Designing a minibinder for a YbjN domain protein

How does a small protein grip a surface that mixes exposed backbone, greasy side chains and acidic groups? Polar atoms that give up water need new partners, while hydrophobic patches need a close fit. That is the problem at this site on a YbjN domain-containing protein from Armatimonadota. Every structure and binding outcome here is computed, not measured.

Target: MEQAIAIGERQDMTRLTHWILPLVGSAALAGGVFLPAQDTQLDAKQLKEMITNLGYVPKDLAEGKFEFVVSREGLDIPLAAEVSASKNYVWLTAYFGQIPTDFGDRPLKMLRANFEVQPSQFYITKSDKLMMGIALDNRNIHPAILRRNVDKVAKDVASTQALWTFDGFDQSGPQTQAR

Starting binder: MKKRIAVFRRKKDKKIRFEVFSDGRLYYRNGGYVIAFRKNSKIYESLLERLLSKDQFEIERIEE

Modelled complex:
């Protein structure tokens, strides 16, 4: 790959190419983020502080796990936040309770919804708890990134409420209730 | 503060219930607390109508 840098990658190419000019390489030269900042990971205390600084009021659910409420679309949505055991991820999760005994085809519908709401996803834990969550790569998370992902998962919780409540809750089908 | 004025409990699965509070919020519980629905949510009236139909839920008095 010659210059490999076809940079193409960016397809927006390119008045360049194949050249070896470091001219605007000044940009490349100036791309120096110092090594010290390259892979900052949040720990639990830093995560809680960042949530607080976004204007939420986290409370402890367990050691290193916090809950805070996000109001979206008329719902008050409790979200939990925690750093994964490996420290590689920050999880933002919503809890929907135990899966109902009459779940029907909702697991299939949730699997389909996962494509639409990504990177949020529905999942069921080993103890049969129904959840929605989003995992952030725990590298260089700053407040705007955290805020965006909090907003994303809260929006997805709100927009999928017909899936995680109970059978027959969906009111978008008016013909279903009359019978 | 606000007080609980009614509970709608699911007939087929008693861990599922909606608690109505004096400020109008509906707290959805499935074993534990899940989420609250405010009176201004788009689905609030439909949800309440569904609960009052007694199809899946029965109401429990609250005088506390």
């Amino acid at each position: 790959m010659e210059q490999a840098i076809a940079i193409g990658e960016r397809q927006d190419m390119t008045r360049l190419t194949h050249w070896i000019l470091p001219l605007v390489g000044s940009a490349a030269l100036a791309g120096g983020v110092f090594l010290p900042a390259q892979d900052t990971q949040l720990d639990a205390k830093q995560l809680k502080e960042m949530i607080t600084n976004l204007g939420y009021v986290p409370k402890d659910l367990a050691e290193g796990k916090f809950e805070f409420v996000v109001s979206r679309e008329g719902l008050d949505i409790p979200l939990a936040a925690e750093v994964s055991a490996s420290k590689n991820y920050v999880w933002l999760t919503a809890y929907f309770g135990q899966i109902p005994t009459d779940f029907g085809d909702r697991p299939l519908k949730m699997l389909r919804a996962n494509f639409e709401v990504q990177p949020s996803q529905f999942y069921i834990t080993k103890s049969d708890k129904l959840m929605m969550g989003i995992a952030l790569d725990n590298r260089n998370i700053h407040p705007a990134i955290l805020r965006r992902n909090v907003d994303k998962v809260a929006k997805d919780v709100a927009s999928t409420q017909a899936l995680w409540t109970f059978d027959g809750f969906d009111q978008s089908g008016p013909q279903t209730q009359a019978r | 503060m606000k007080k609980r004025i009614a509970v709608f409990r699911r007939k087929k699965d008693k861990k599922i219930r909606f608690e109505v509070f004096s400020d109008g919020r509906l707290y959805y519980r499935n074993g534990g607390y899940v989420i609250a629905f405010r009176k201004n949510s788009k689905i609030y009236e439909s949800l309440l109508e569904r609960l009052l139909s007694k199809d899946q839920f029965e109401i429990e008095r609250i005088e506390e």

The binder has 64 residues, and any residue numbered higher belongs to the target. Each candidate is made from the best design so far, the incumbent, and compared with it.

The first candidate, p.Arg38Glu, ranks worse than the start. Binder Arg38 forms a salt bridge with target Asp76 and a hydrogen bond with Ser71. Glutamate keeps the backbone bond to Gly74 but loses both of these, and its negative charge probably repels Asp76.

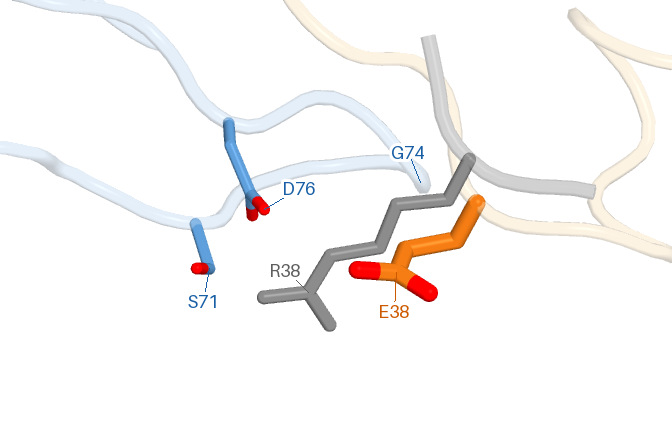
The p.Arg38Glu site with target Ser71, Gly74 and Asp76, showing the old side chain in gray, the new in orange and the target in blue. The close-ups each come from a single predicted structure, whose polar contacts are dashed; the text counts only contacts that most of the models share.

With p.Lys15Asn, p.Ile43Val and p.Phe57Trp, computed binding goes down. Asn15 gives up the loop contact that lysine makes with target Gln98. Val43 adds Leu75 to its contacts and Trp57 reaches Asp167, but binder Ile35 loses Ile77. No single cause can be separated out.

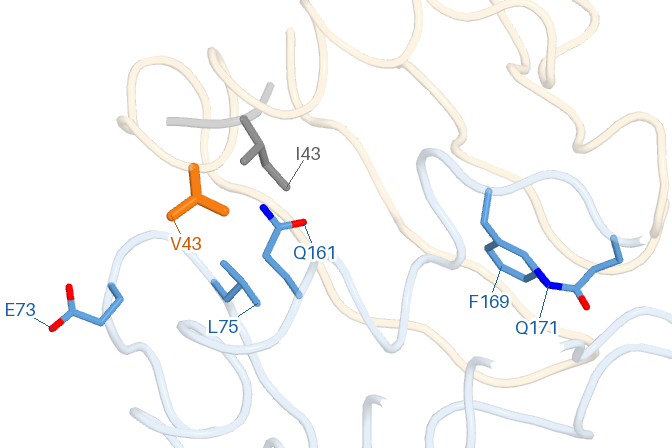
The p.Ile43Val site with target Glu73, Leu75, Gln161, Phe169 and Gln171.

Next, p.Val7Ile gives a better predicted binder and becomes the incumbent. Neither side chain at this first-strand position touches the target steadily, so contacts do not explain the gain.

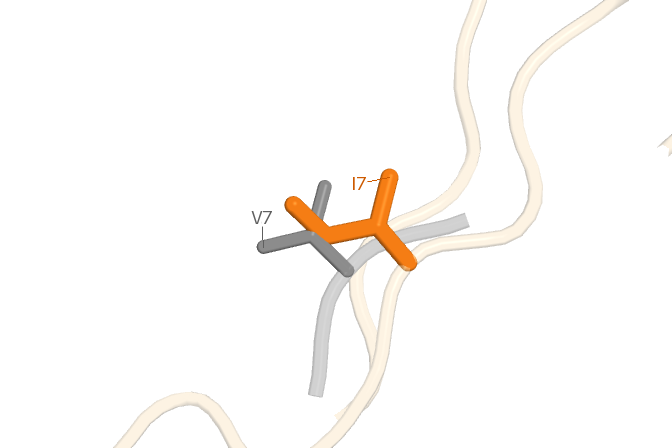
The p.Val7Ile site, with no target residue close enough to draw.

The mutation p.Lys15Arg ranks worse. Arginine stays against target Gln98 and adds a hydrogen bond to the Ile99 backbone, while binder Tyr28 loses its bond to the Thr165 backbone. A local gain may be paid for elsewhere.

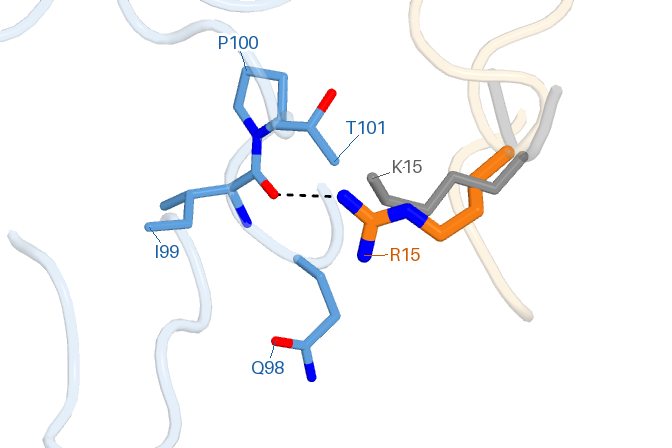
The p.Lys15Arg site with target Gln98, Ile99, Pro100 and Thr101.

Computed binding falls sharply with p.Asn30Met. In this binder loop, asparagine hydrogen-bonds to the backbone of target Phe96 and Gln98. Methionine adds hydrophobic contact with Phe96, Pro100, Leu130 and Phe166, but its side chain cannot replace those bonds. Satisfying the backbone seems to matter more here than covering greasy surface.

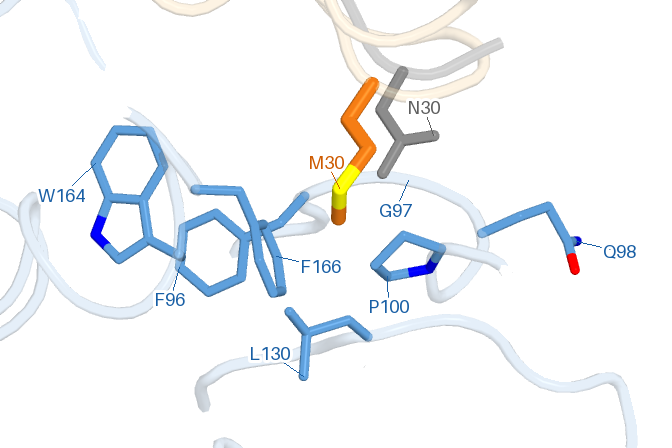
The p.Asn30Met site with target Phe96, Gly97, Gln98, Pro100, Leu130 and Phe166.

Together, p.Gly31Asp, p.Ala36Thr and p.Asp55Glu rank better, and all are carried forward. Where glycine has no steady contact, Asp31 hydrogen-bonds to target Tyr95, rests against Gln98 and forms a salt bridge with Lys129. Thr36 keeps the strand's backbone bond to Asp76 and lies against that residue, while position 55 stays clear of the target. Asp31 is a plausible contributor, though it is not tested alone.

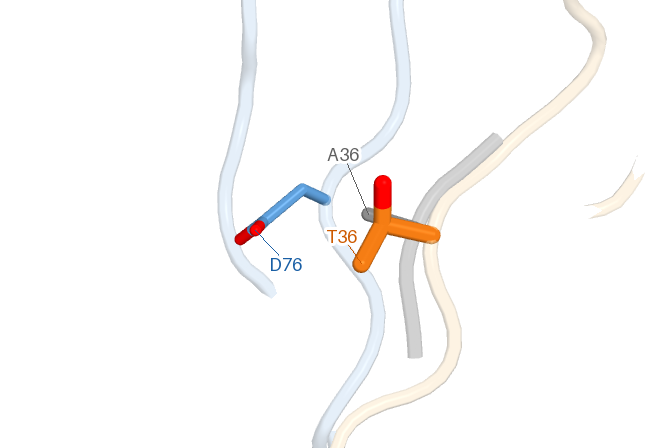
The p.Ala36Thr site with target Asp76.

Combining p.Lys12Thr, p.Tyr28Ile, p.Val34Ile and p.Phe37Ser makes a much poorer predicted binder. Thr12 gains a hydrogen bond to target Asp102, but Ile28 loses tyrosine's bond to the Phe166 backbone and Ile34 leaves Phe96. Serine gives up most of the contact that the Phe37 ring makes with Leu75, Gln161, Trp164 and Thr165, likely leaving that patch poorly covered.

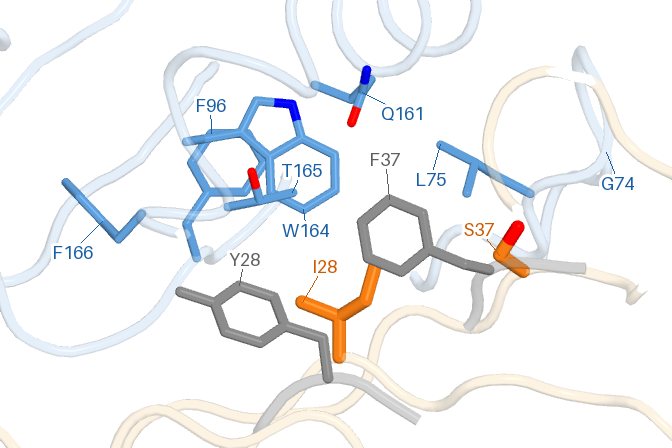
The p.Tyr28Ile and p.Phe37Ser sites with target Leu75, Gln161, Trp164, Thr165 and Phe166.

The candidate with p.Ile16Tyr, p.Tyr28Phe and p.Ser53Asn ranks far worse. Tyr16 keeps isoleucine's contact with target Pro100 and adds Phe166 and a bond to the Gln98 backbone. Phe28 loses the bond to Phe166, and position 53 remains out of contact. Binder Asp31 also loses its bonds to Tyr95, perhaps because the larger residue at 16 disturbs that loop.

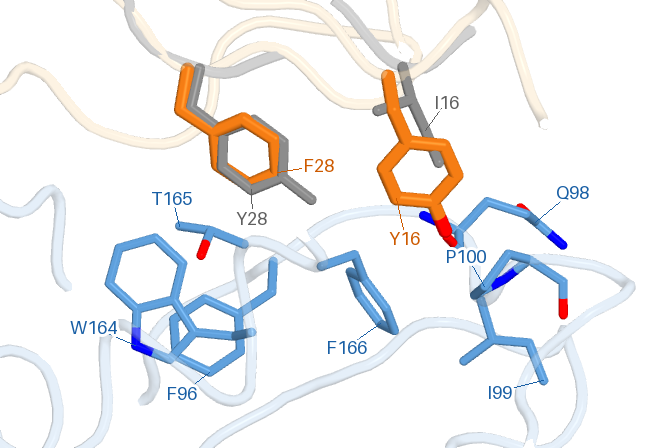
The p.Tyr28Phe and p.Ile16Tyr sites with target Gln98, Pro100, Trp164, Thr165 and Phe166.

With p.Phe18Tyr, p.Tyr28Phe, p.Ile43Ala and p.Ser53Arg, computed binding goes up, making this the incumbent. Tyr18 trades nonpolar contact with target Thr165 and Asp167 for a hydrogen bond to the Thr165 backbone. Phe28 still covers Trp164 and Thr165, and binder Arg10 now bonds to the Phe166 backbone in place of Tyr28. Ala43 only grazes Gln161, which isoleucine contacts well, and Arg53 has no steady partner. The credit is shared, but the hydroxyl at 28 is evidently dispensable in this setting.

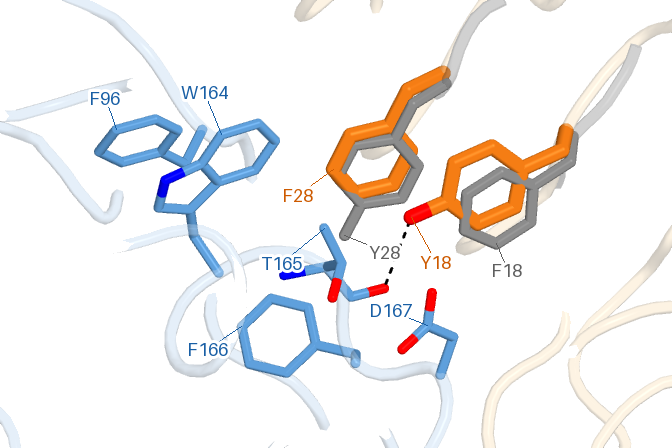
The p.Tyr28Phe and p.Phe18Tyr sites with target Trp164, Thr165, Phe166 and Asp167.

Applying p.Asp13Thr, p.Thr36Trp, p.Arg50Glu and p.Glu55Trp sends computed binding far down. Thr13 lets go of target Thr101, and Glu50 replaces a salt bridge to Asp167 with a likely repulsion. Trp36 spreads onto Val69 and Pro78 and Trp55 reaches Thr176 through Ala178, but the binder shifts position, and the added surface apparently cannot compensate.

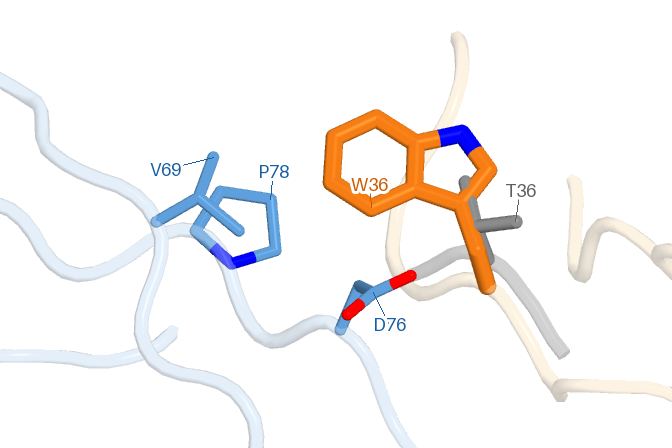
The p.Thr36Trp site with target Val69, Asp76 and Pro78.

The set p.Lys14Pro, p.Lys15Arg, p.Asp31Gly and p.Glu55Asp ranks worse. Positions 14 and 55 make no steady contact before or after, and Arg15 merely matches what lysine now does at target Gln98 and Ile99. Gly31 abandons Tyr95, Gln98 and Lys129, and the binder moves. This supports a role for Asp31 without isolating it.

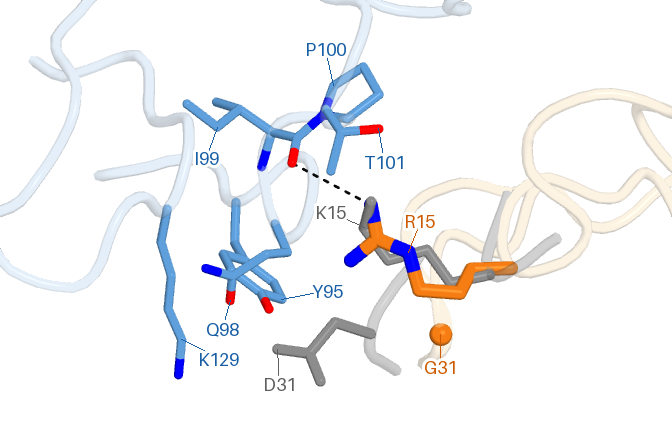
The p.Lys15Arg and p.Asp31Gly sites with target Tyr95, Gln98, Ile99 and Lys129.

A much poorer predicted binder comes from p.Arg25Tyr, p.Arg38His and p.Ser41Gly. Tyr25 loses the salt bridge to target Asp76, and Gly41 loses serine's contact with Gly74. His38 keeps the backbone pairing and hydrogen-bonds to Asp76, but histidine is mostly neutral, so the acid probably lacks a charged partner.

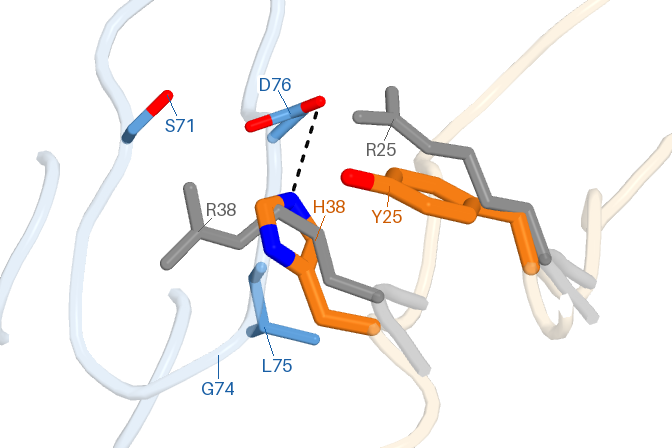
The p.Arg38His and p.Arg25Tyr sites with target Ser71, Gly74, Leu75 and Asp76.

The combination p.Ile16Met, p.Phe37Trp and p.Arg38Ser also ranks far worse. Trp37 extends the ring's reach to target Gln161 and Thr165. However, Met16 loses Pro100, and Ser38 keeps only the backbone bond to Gly74, with nothing against Asp76. These losses may outweigh the larger ring.

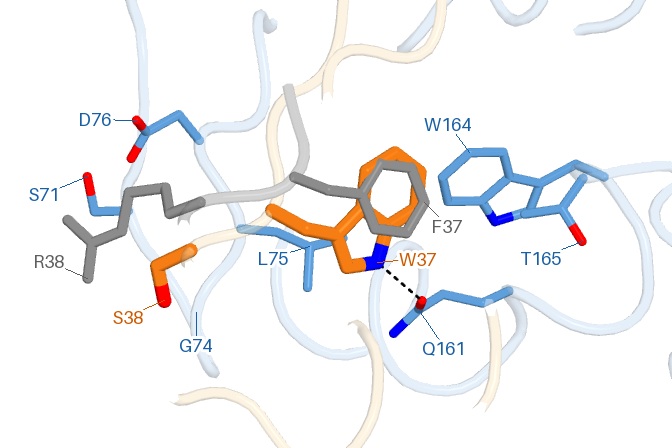
The p.Phe37Trp and p.Arg38Ser sites with target Gly74, Leu75, Asp76, Gln161, Trp164 and Thr165.

On its own, p.Thr36Tyr lowers computed binding steeply. Its contacts with target Asp76 match threonine's, so they offer no explanation. Elsewhere, binder Arg10 loses its bond to Phe166, and Lys12 and Asp13 lose theirs to Thr101. Bulk at 36 may alter how the whole binder sits, which would also fit the Trp36 candidate.

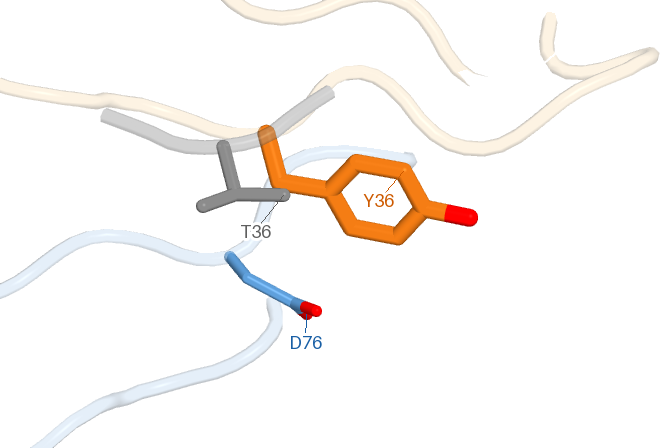
The p.Thr36Tyr site with target Asp76.

With p.Val34Ile, p.Leu47Asp, p.Gln56Met and p.Phe57Gln, the design ranks far worse. Ile34 again leaves target Phe96, and Asp47 puts a like charge beside Asp167, where leucine rests. Met56 loses a faint contact, Gln57 gives up the ring's hold on Phe166 and Asp167, and the binder shifts. Repulsion and lost hydrophobic contact could both contribute.

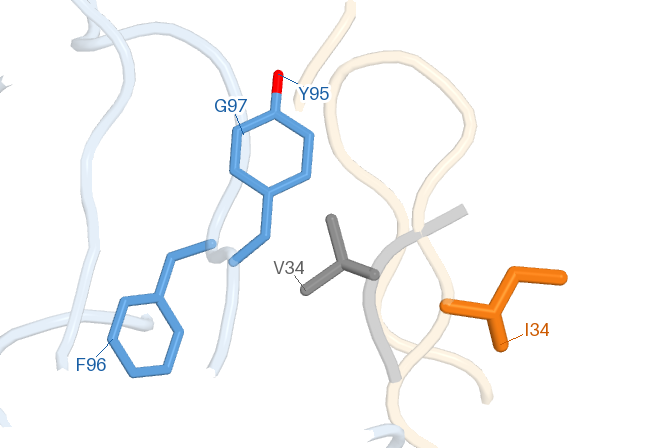
The p.Val34Ile site with target Tyr95, Phe96 and Gly97.

The best design overall carries p.Val7Ile, p.Phe18Tyr, p.Tyr28Phe, p.Gly31Asp, p.Ala36Thr, p.Ile43Ala, p.Ser53Arg and p.Asp55Glu. It ranks far better than the start, and its interface is predicted with confidence.

Final binder: MKKRIAIFRRKKDKKIRYEVFSDGRLYFRNDGYVITFRKNSKAYESLLERLLRKEQFEIERIEE

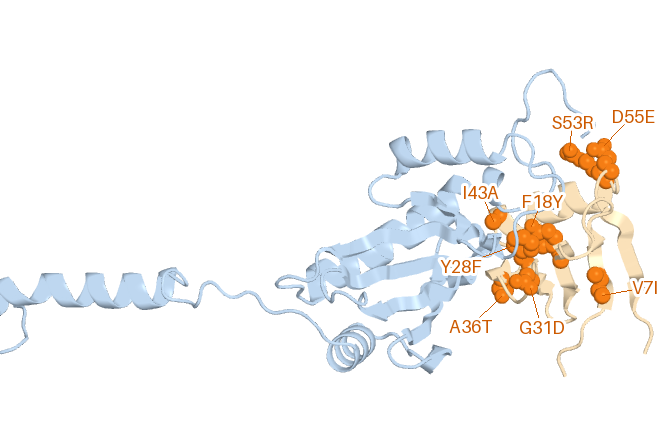
The final complex, with the target pale blue, the binder pale orange and side chains that differ from the start as orange spheres.

The predictions favor a binder strand that pairs through positions 36 and 38 with the backbone of target Asp76 and Gly74, with a compact side chain at 36. Hydrophobic binder residues Phe28, Val34, Ile35 and Phe37 cover target Leu75, Ile77, Phe96 and Trp164, while Ile16 and Phe57 meet Phe166. Polar partners address exposed target backbone: Asn30 at Phe96 and Gln98, Lys15 at Ile99, and Tyr18 at Thr165.

They also favor complementary charge, with binder Arg25 and Arg38 near target Asp76, Arg10 near Asp102, Arg50 near Asp167, and Asp31 near Lys129. Single mutations argue against an acid at 38, methionine at 30, tyrosine at 36 and arginine at 15. Combined mutations suggest, less firmly, avoiding acids at 47 and 50 and keeping the rings at 37 and 57. Extra contact is not enough to raise predicted binding when it costs existing hydrogen bonds or salt bridges.